# Designing a minibinder for a DUF397 domain-containing protein

Target sequence: MLKTYNGMPATELRGARWHKSRRSNSQGNCVEMAELPGGAVAMRNSRYPEGPALIYTRPEIRALILGAKEGDFDPLIAAN

Starting binder: SKKMKKLTKKTFKELNKAFAKIAKKHFGFSDKTVDEVFDYGYELAIAMGAGYYDENDPKDIKLFLLLVLYAAALDYKRKKQ

Modelled complex:
């Protein structure tokens, strides 16, 4: 059984398909995410792909998504 | 050569303010706990390579840091139970 934890090396997530948001020329500033078995999501810095990954469980990623839809993160994201 | 950079004072202040609101709404943290988690999350962000972000290329640096701080809050909650 693969045990996941925040801060684990992203390279230990074998078989992960990392997806980068490439809306703006792919300058390497993007969060990369991979869906894990069971619906969890791993996240890493695209500029440090061998570095630590963060793991969000399905309930945790759901809370993040719902918070985003409610505008909880809009002040930070909208402030350019 | 290393291209690690600190966050600007403005970005740091904005991130802290946004995180405090999220931490209180999503986790019920006191102001003291928000400060402790923010310090932990900042160190976590450095470990994840936040210093490789270039301010001349500002896309998603704030979102990246917020996601890291959200994970730090989750870790804090787990460890304090």
């Amino acid at each position: 059984m693969l045990k996941t934890y925040n801060g684990m090396p992203a390279t230990e997530l074998r078989g992960a398909r990392w997806h980068k948001s490439r809306r703006s020329n792919s300058q390497g500033n993007c969060v990369e995410m991979a869906e894990l078995p069971g619906g969890a999501v791993a996240m890493r810095n695209s500029r440090y792909p061998e570095g630590p990954a963060l793991i969000y469980t399905r309930p945790e990623i759901r809370a993040l998504i719902l918070g985003a839809k409610e505008g909880d993160f809009d002040p930070l994201i909208a402030a350019n | 050569s290393k291209k690690m950079k600190k966050l600007t004072k403005k970005t740091f202040k904005e991130l802290n303010k946004a995180f405090a609101k999220i931490a209180k709404k999503h986790f019920g943290f006191s102001d003291k706990t928000v400060d402790e988690v923010f310090d932990y999350g900042y160190e976590l962000a450095i470990a994840m390579g936040a210093g490789y972000y270039d301010e001349n290329d500002p896309k998603d640096i704030k979102l990246f840091l917020l996601l890291v701080l959200y994970a730090a809050a989750l870790d804090y909650k787990r460890k304090k139970q």

All structures and outcomes here are computational predictions, with no measured affinities behind them.

## Helix 3 and the target's hydrophobic surface

What does M48V/L67W do to the starting design? Binder Met48 rests against target Met43, Pro52 and Leu54, with a backbone hydrogen bond to Asn45. Binder Leu67 meets target Val31, Met43 and Leu64, with a backbone hydrogen bond to Tyr56.

Prediction: This candidate is predicted to bind far worse and has no reliable placement on the target. Valine may be too short, tryptophan too bulky, or both.

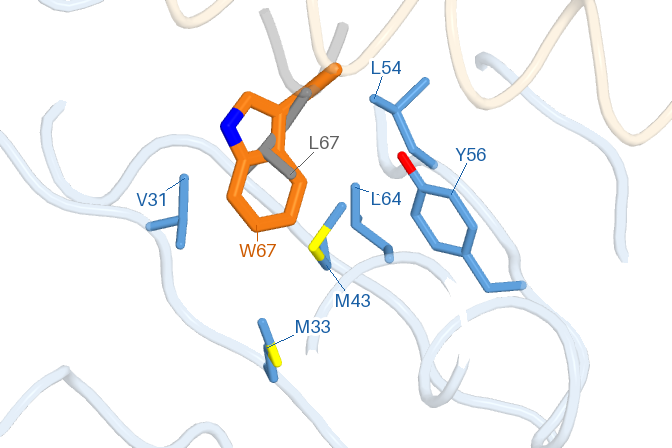
L67W near target Val31, Met43 and Leu64, with the old side chain gray, the new one orange and target residues blue. Here and below, any dashes link polar atoms that lie close in one sampled model; the discussion ignores those that don't recur across predictions.

What about F64Y, which adds a hydroxyl to a binder ring lying against target Val31, Met43 and Asn45?

Prediction: Predicted affinity is much lower, and the binding mode becomes uncertain. The hydroxyl may crowd the site or be buried without a partner.

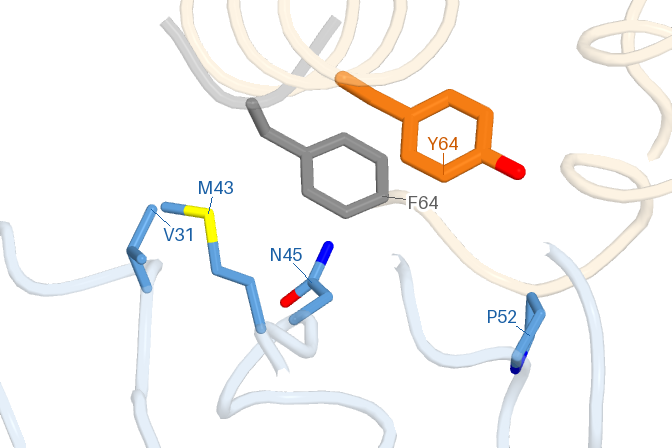
F64Y near target Val31, Met43 and Asn45.

And Y70F, which removes the hydroxyl from a binder ring touching target Leu64?

Prediction: The replacement is predicted to be strongly deleterious, leaving no trustworthy complex. Tyr70 has no listed hydrogen bond to lose, so its contacts do not explain this.

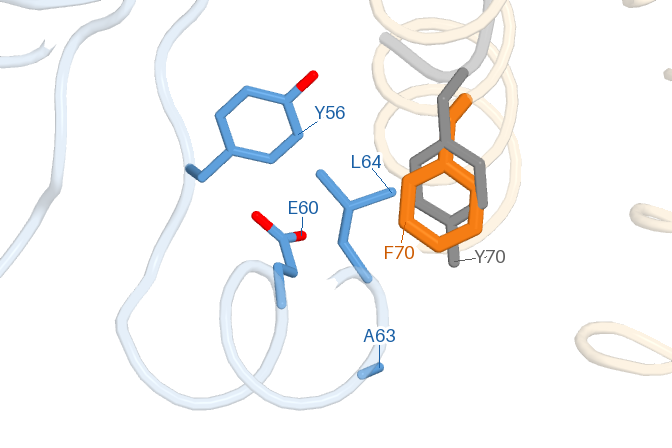
Y70F near target Tyr56, Glu60 and Leu64.

How does L63F/Y70W fare? On binder helix 3, Leu63 touches target Ile77, and Tyr70 touches target Leu64.

Prediction: The candidate comes out ahead in the prediction and becomes the current lead. Phe63 meets target Val31, while Trp70 spreads across target Tyr56, Ala63 and Leu64 and hydrogen-bonds to the backbone of Glu60. Tryptophan's broad ring and NH donor plausibly suit this site, though either replacement could be responsible.

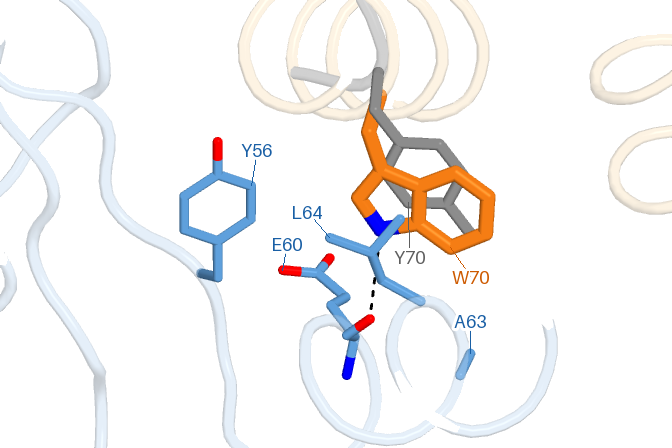
Y70W near target Tyr56, Glu60, Ala63 and Leu64.

## Helix 2 and the neighboring loop and strand

What follows from Y53D, on binder strand 2, where Tyr53 only grazes target Asn29, Cys30 and Asn45?

Prediction: It is predicted to bind worse than the current lead. Asp53 just reaches target Arg47, and binder Met48 and Phe64 both lose contact with target Met43. The tyrosine may help position the neighboring interface.

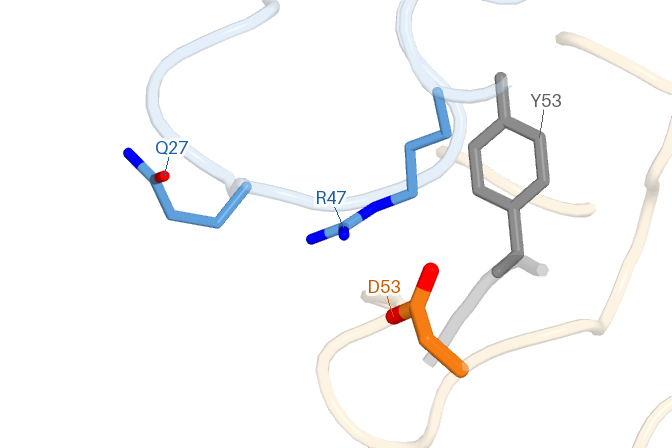
Y53D near target Gln27 and Arg47, with the old binder laid onto the new pose.

What happens with G49V/W70M? The binder's loop residue Gly49 makes a backbone hydrogen bond to target Asn45, and Trp70 has the broad contacts just described.

Prediction: Predicted affinity is far lower, with no dependable binding mode. Valine could strain a loop suited to glycine, and methionine lacks tryptophan's ring and donor. Their effects cannot be separated here.

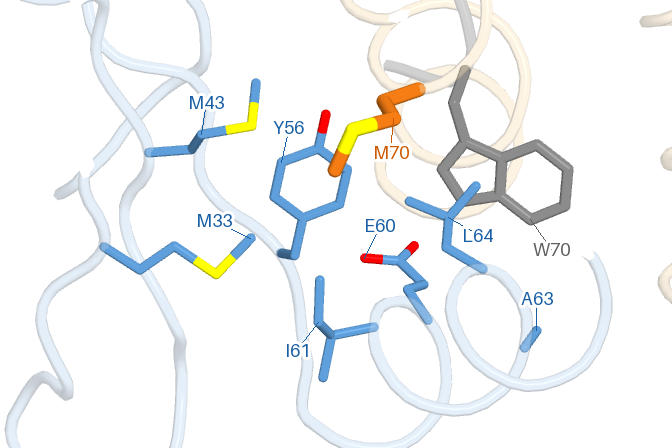
W70M near target Tyr56, Glu60, Ala63 and Leu64.

Next comes L44Y, on binder helix 2. How does tyrosine compare with a leucine resting on target Leu54?

Prediction: The replacement is predicted to be very harmful, and the binder cannot be placed with confidence. A long, rigid ring with a polar tip may fit this leucine pairing poorly.

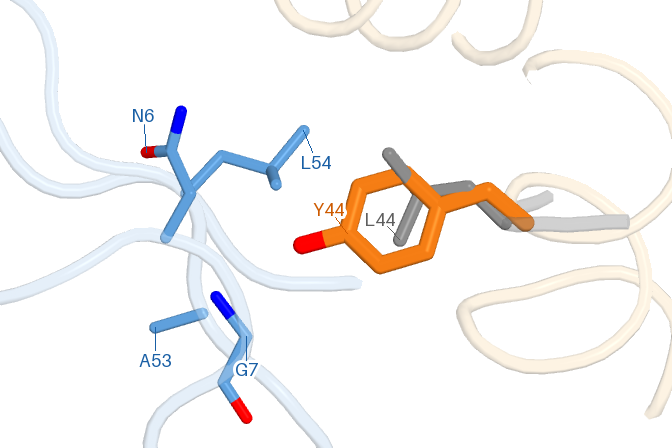
L44Y near target Ala53 and Leu54, with the variant laid onto the earlier design's pose.

What about L44A/F63L, which shrinks both that leucine and the binder ring touching target Val31?

Prediction: This candidate falls far behind in the prediction, again without a settled complex. Alanine may leave a gap beside target Leu54, although position 63 also changes.

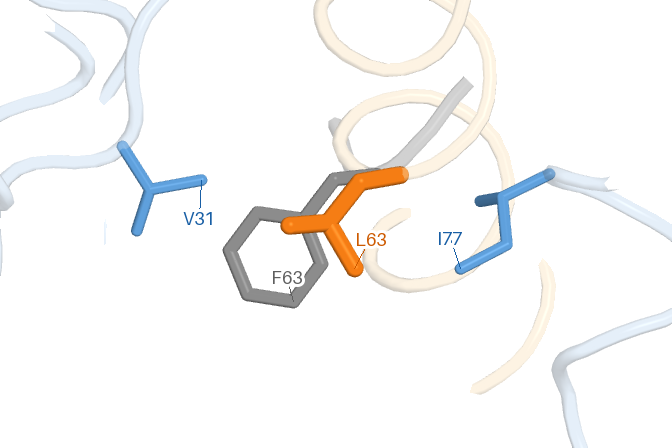
F63L near target Val31 and Ile77.

How does L44W/F63A/R78E compare? It alters the same two positions, plus binder Arg78, which forms a salt bridge with target Glu60.

Prediction: It is predicted to bind much worse, and its placement is unreliable. Tryptophan may crowd target Leu54, alanine may not reach Val31, and glutamate could repel Glu60. No single cause is isolated.

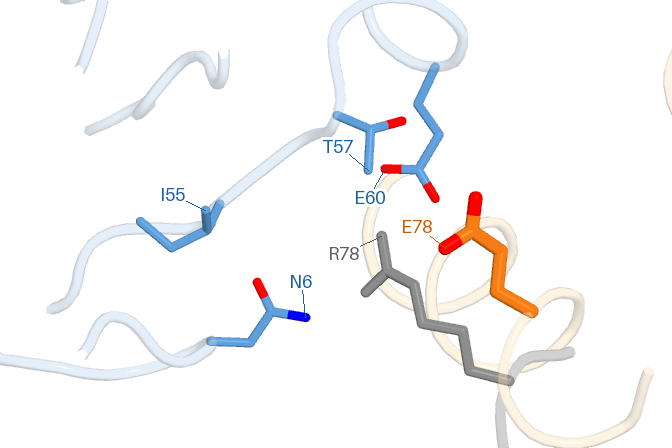
R78E near target Thr57 and Glu60.

## Helix 1, the center and the edge

What does A18V do on binder helix 1, where Ala18 touches target Leu76?

Prediction: The replacement is predicted to be neutral and is not kept. Val18 reaches target Pro75 as well as Leu76. Binder Met48 gains target Arg44, and binder Tyr52 gains a backbone hydrogen bond to Asn29. However, binder Leu15 leaves target Leu76, and binder Lys25 and His26 lose contacts with Asp72, so gains and losses may cancel.

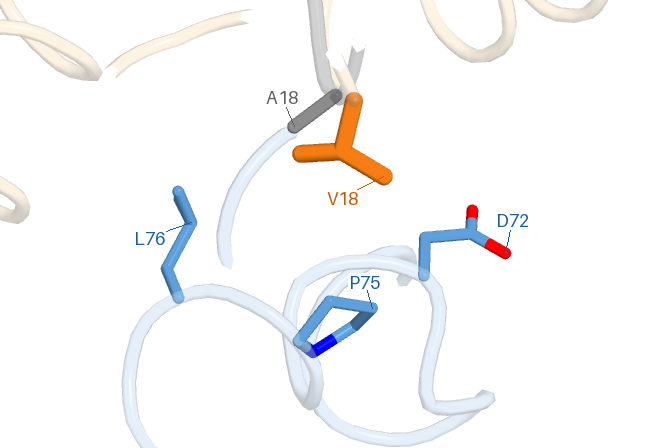
A18V near target Asp72, Pro75 and Leu76.

What about L67F? Binder Leu67 now sits among target Val31, Met33, Met43 and Leu64, and its backbone bonds to Tyr56.

Prediction: Predicted affinity is higher, making this candidate the current lead. Phe67 keeps those contacts and adds target Ile61. Elsewhere, binder Phe19 takes over from Leu15 against target Leu76, the Met48 and Tyr52 gains seen with A18V recur, and binder Lys25 packs less against target Asp72. Phenylalanine probably fills the hydrophobic pocket more fully, whereas the earlier tryptophan may have overfilled it.

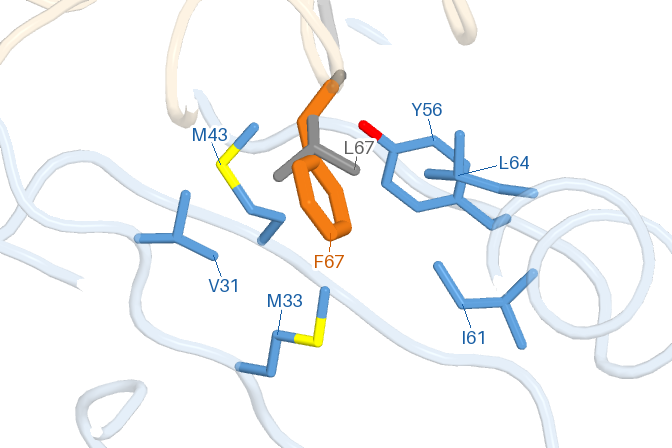
L67F near target Val31, Met33, Met43, Ile61 and Leu64.

How does D57E fare, at a binder loop position with no persistent target contact?

Prediction: It is predicted to bind about as well, so the current lead stays. Glu57 merely brushes target Asn25, suggesting that the extra length finds little to hold.

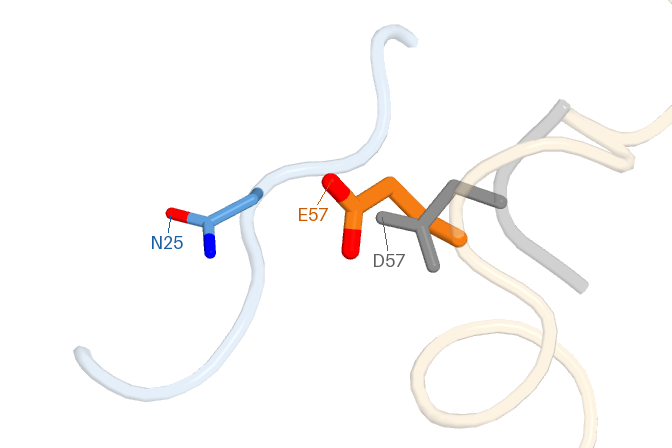
D57E near target Asn25.

What follows from A18F/A47K? Binder Ala18 now touches target Pro75 and Leu76, while binder Ala47 skims target Tyr48 and Pro52.

Prediction: The pair is predicted to be deleterious. Phe18 adds target Phe73, and Lys47 remains marginal. Binder Leu15, Gly49 and Tyr52 pick up contacts, but the Phe19, Met48 and Tyr52 gains that came with L67F disappear. The large ring may shift the binder, though the lysine could also contribute.

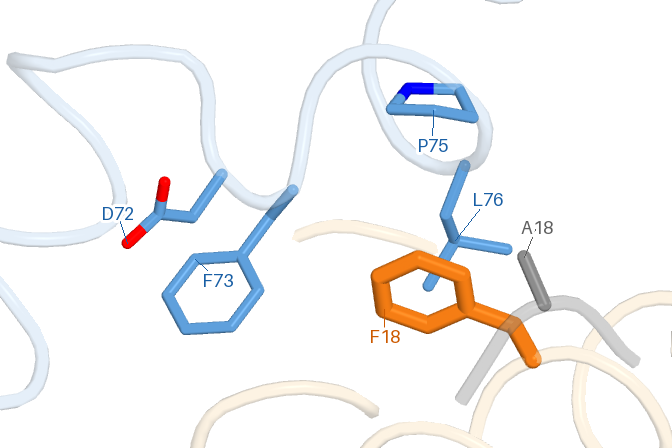
A18F near target Phe73, Pro75 and Leu76.

## Along helix 3 and around it

What does P58E/K59E do at the start of binder helix 3? Pro58 has no lasting target contact, and Lys59 lightly touches target Ile77.

Prediction: Predicted affinity is essentially unchanged, and the pair is not kept. Glu58 has no steady partner, Glu59 forms a salt bridge with target Arg23, and binder Phe64 loses target Asn29. A salt bridge at the edge may add little because water competes for both charges.

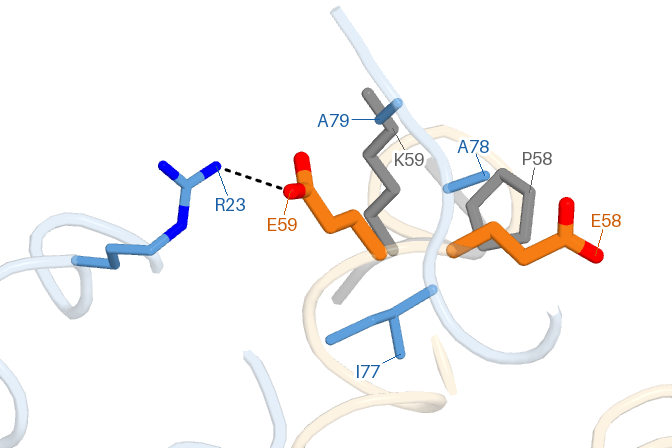
P58E/K59E near target Arg23 and Ile77.

How about F63L/F64M? Binder Phe63 meets target Arg23 and Val31, and binder Phe64 meets target Asn29, Val31, Met43 and Asn45.

Prediction: The pair is predicted to be harmless but no improvement, so the current lead stands. Leu63 retains Val31, and Met64 retains all of phenylalanine's partners. Binder Phe67 gains packing with target Tyr56, while binder Val68 and Asp75 lose theirs with target Leu54 and Asn6. Neither ring seems essential here, which casts suspicion on L44A in the earlier L44A/F63L, albeit in a different background.

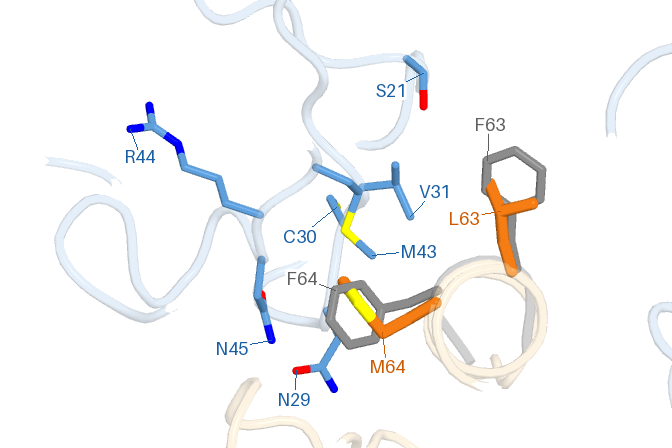
F63L/F64M near target Asn29, Val31, Met43 and Asn45.

What happens with A50R/K62R? The binder's loop residue Ala50 grazes target Asn29 and Asn45, and binder Lys62 hydrogen-bonds to the backbone of target Ala78.

Prediction: This candidate comes out behind in the prediction. Arg50 makes only glancing contacts, and Arg62 trades the hydrogen bond for packing against target Leu76 and Ile77. Binder Lys25 regains packing with target Asp72, but binder Phe19 loses target Leu76, and binder Tyr52 and Phe64 lose Asn29. Either arginine might unsettle the fit.

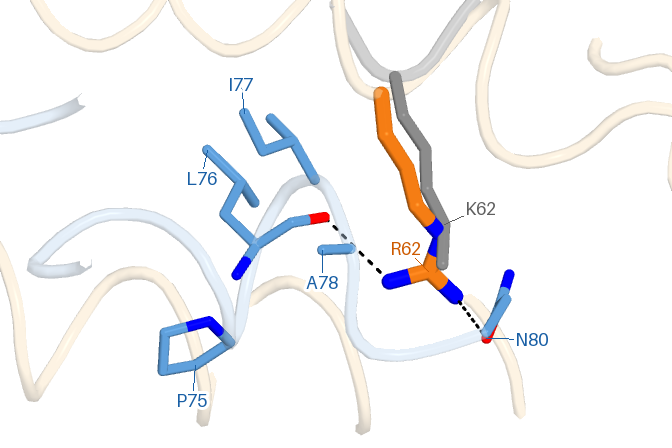
K62R near target Leu76, Ile77 and Ala78.

How does A18P/F64M/L74N fare? Binder Ala18 touches target Pro75 and Leu76, binder Phe64 covers the patch around target Val31 and Met43, and binder Leu74 lies against target Glu60.

Prediction: It is predicted to bind better and becomes the current lead. Pro18 and Asn74 keep their predecessors' partners, and Met64 adds target Cys30. Binder Phe67 gains target Tyr56 but loses Ile61, and binder Asp75 loses packing against target Asn6. Flexible methionine may mold to its patch, and polar asparagine may suit the neighboring glutamate. Credit cannot be assigned, particularly since F64M was also part of a neutral pair.

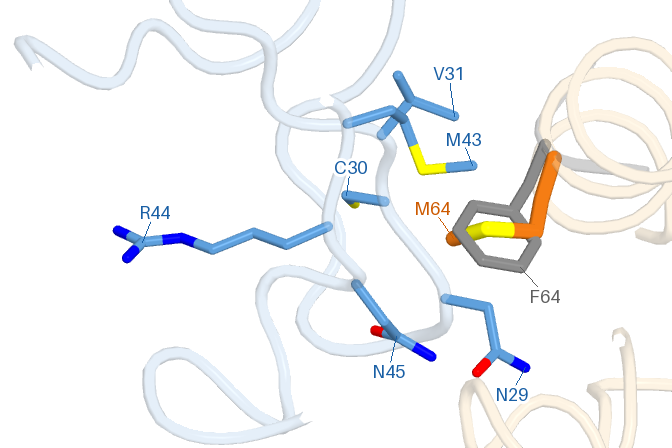
F64M near target Asn29, Cys30, Val31, Met43 and Asn45.

What about D60E, where binder Asp60 hydrogen-bonds to target Ser24 and Ser26?

Prediction: The replacement is predicted to be neutral and is not adopted. The longer side chain loses both bonds and only brushes target Ser24, Asn25, Asn29 and Cys30. Those bonds may therefore contribute little.

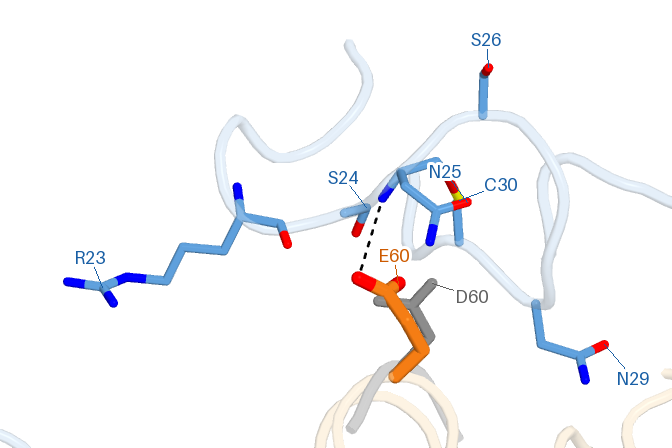
D60E near target Ser24, Asn25, Ser26 and Asn29.

## What the target wants from a binder

The best design carries A18P/L63F/F64M/L67F/Y70W/L74N. It is predicted to bind far better than the start, with a confidently modelled interface.

Final binder: SKKMKKLTKKTFKELNKPFAKIAKKHFGFSDKTVDEVFDYGYELAIAMGAGYYDENDPKDIKFMLLFVLWAAANDYKRKKQ

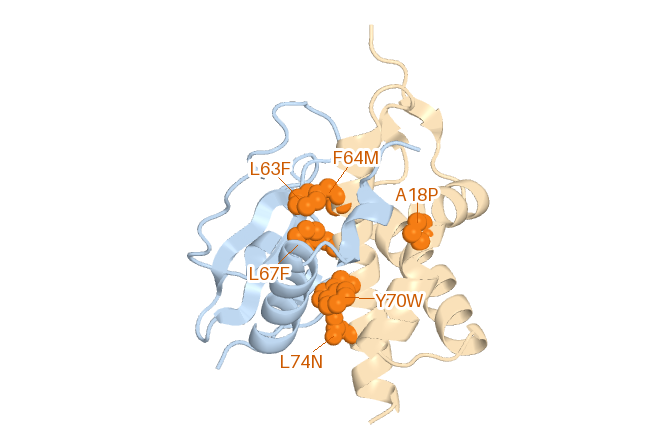
The final complex, with the target pale blue, the binder pale orange and side chains that differ from the start as orange spheres.

The predictions favor a closely fitted hydrophobic face on binder helix 3. Phenylalanine at 67, against target Met33, Met43, Tyr56 and Leu64, is the only replacement predicted to help by itself. Tryptophan at 70 offers both a broad ring and a donor to the backbone of target Glu60. Near target Val31, position 63 appears to accept phenylalanine or leucine, and 64 phenylalanine or methionine.

On helix 2, the predictions favor keeping Leu44 and Met48 against target Leu54. On helix 1, they favor a compact residue at 18, beside target Pro75 and Leu76, with Phe19 and Ile22 also covering Leu76. The best design's polar contacts include binder Lys25 and His26 with target Asp72, binder Asp75 with target Asn6, and binder Arg78 with target Glu60.

The predictions argue against tyrosine at binder position 44 or 64, phenylalanine at 70 and aspartate at 53. Tryptophan at 67, valine at 48 or 49, phenylalanine at 18 and charge reversal at 78 are also suspect, though each appears only alongside other replacements. Glutamates at 57 through 60 bring no predicted gain, so the fit of the hydrophobic center seems to matter more than added polar contacts at the edge.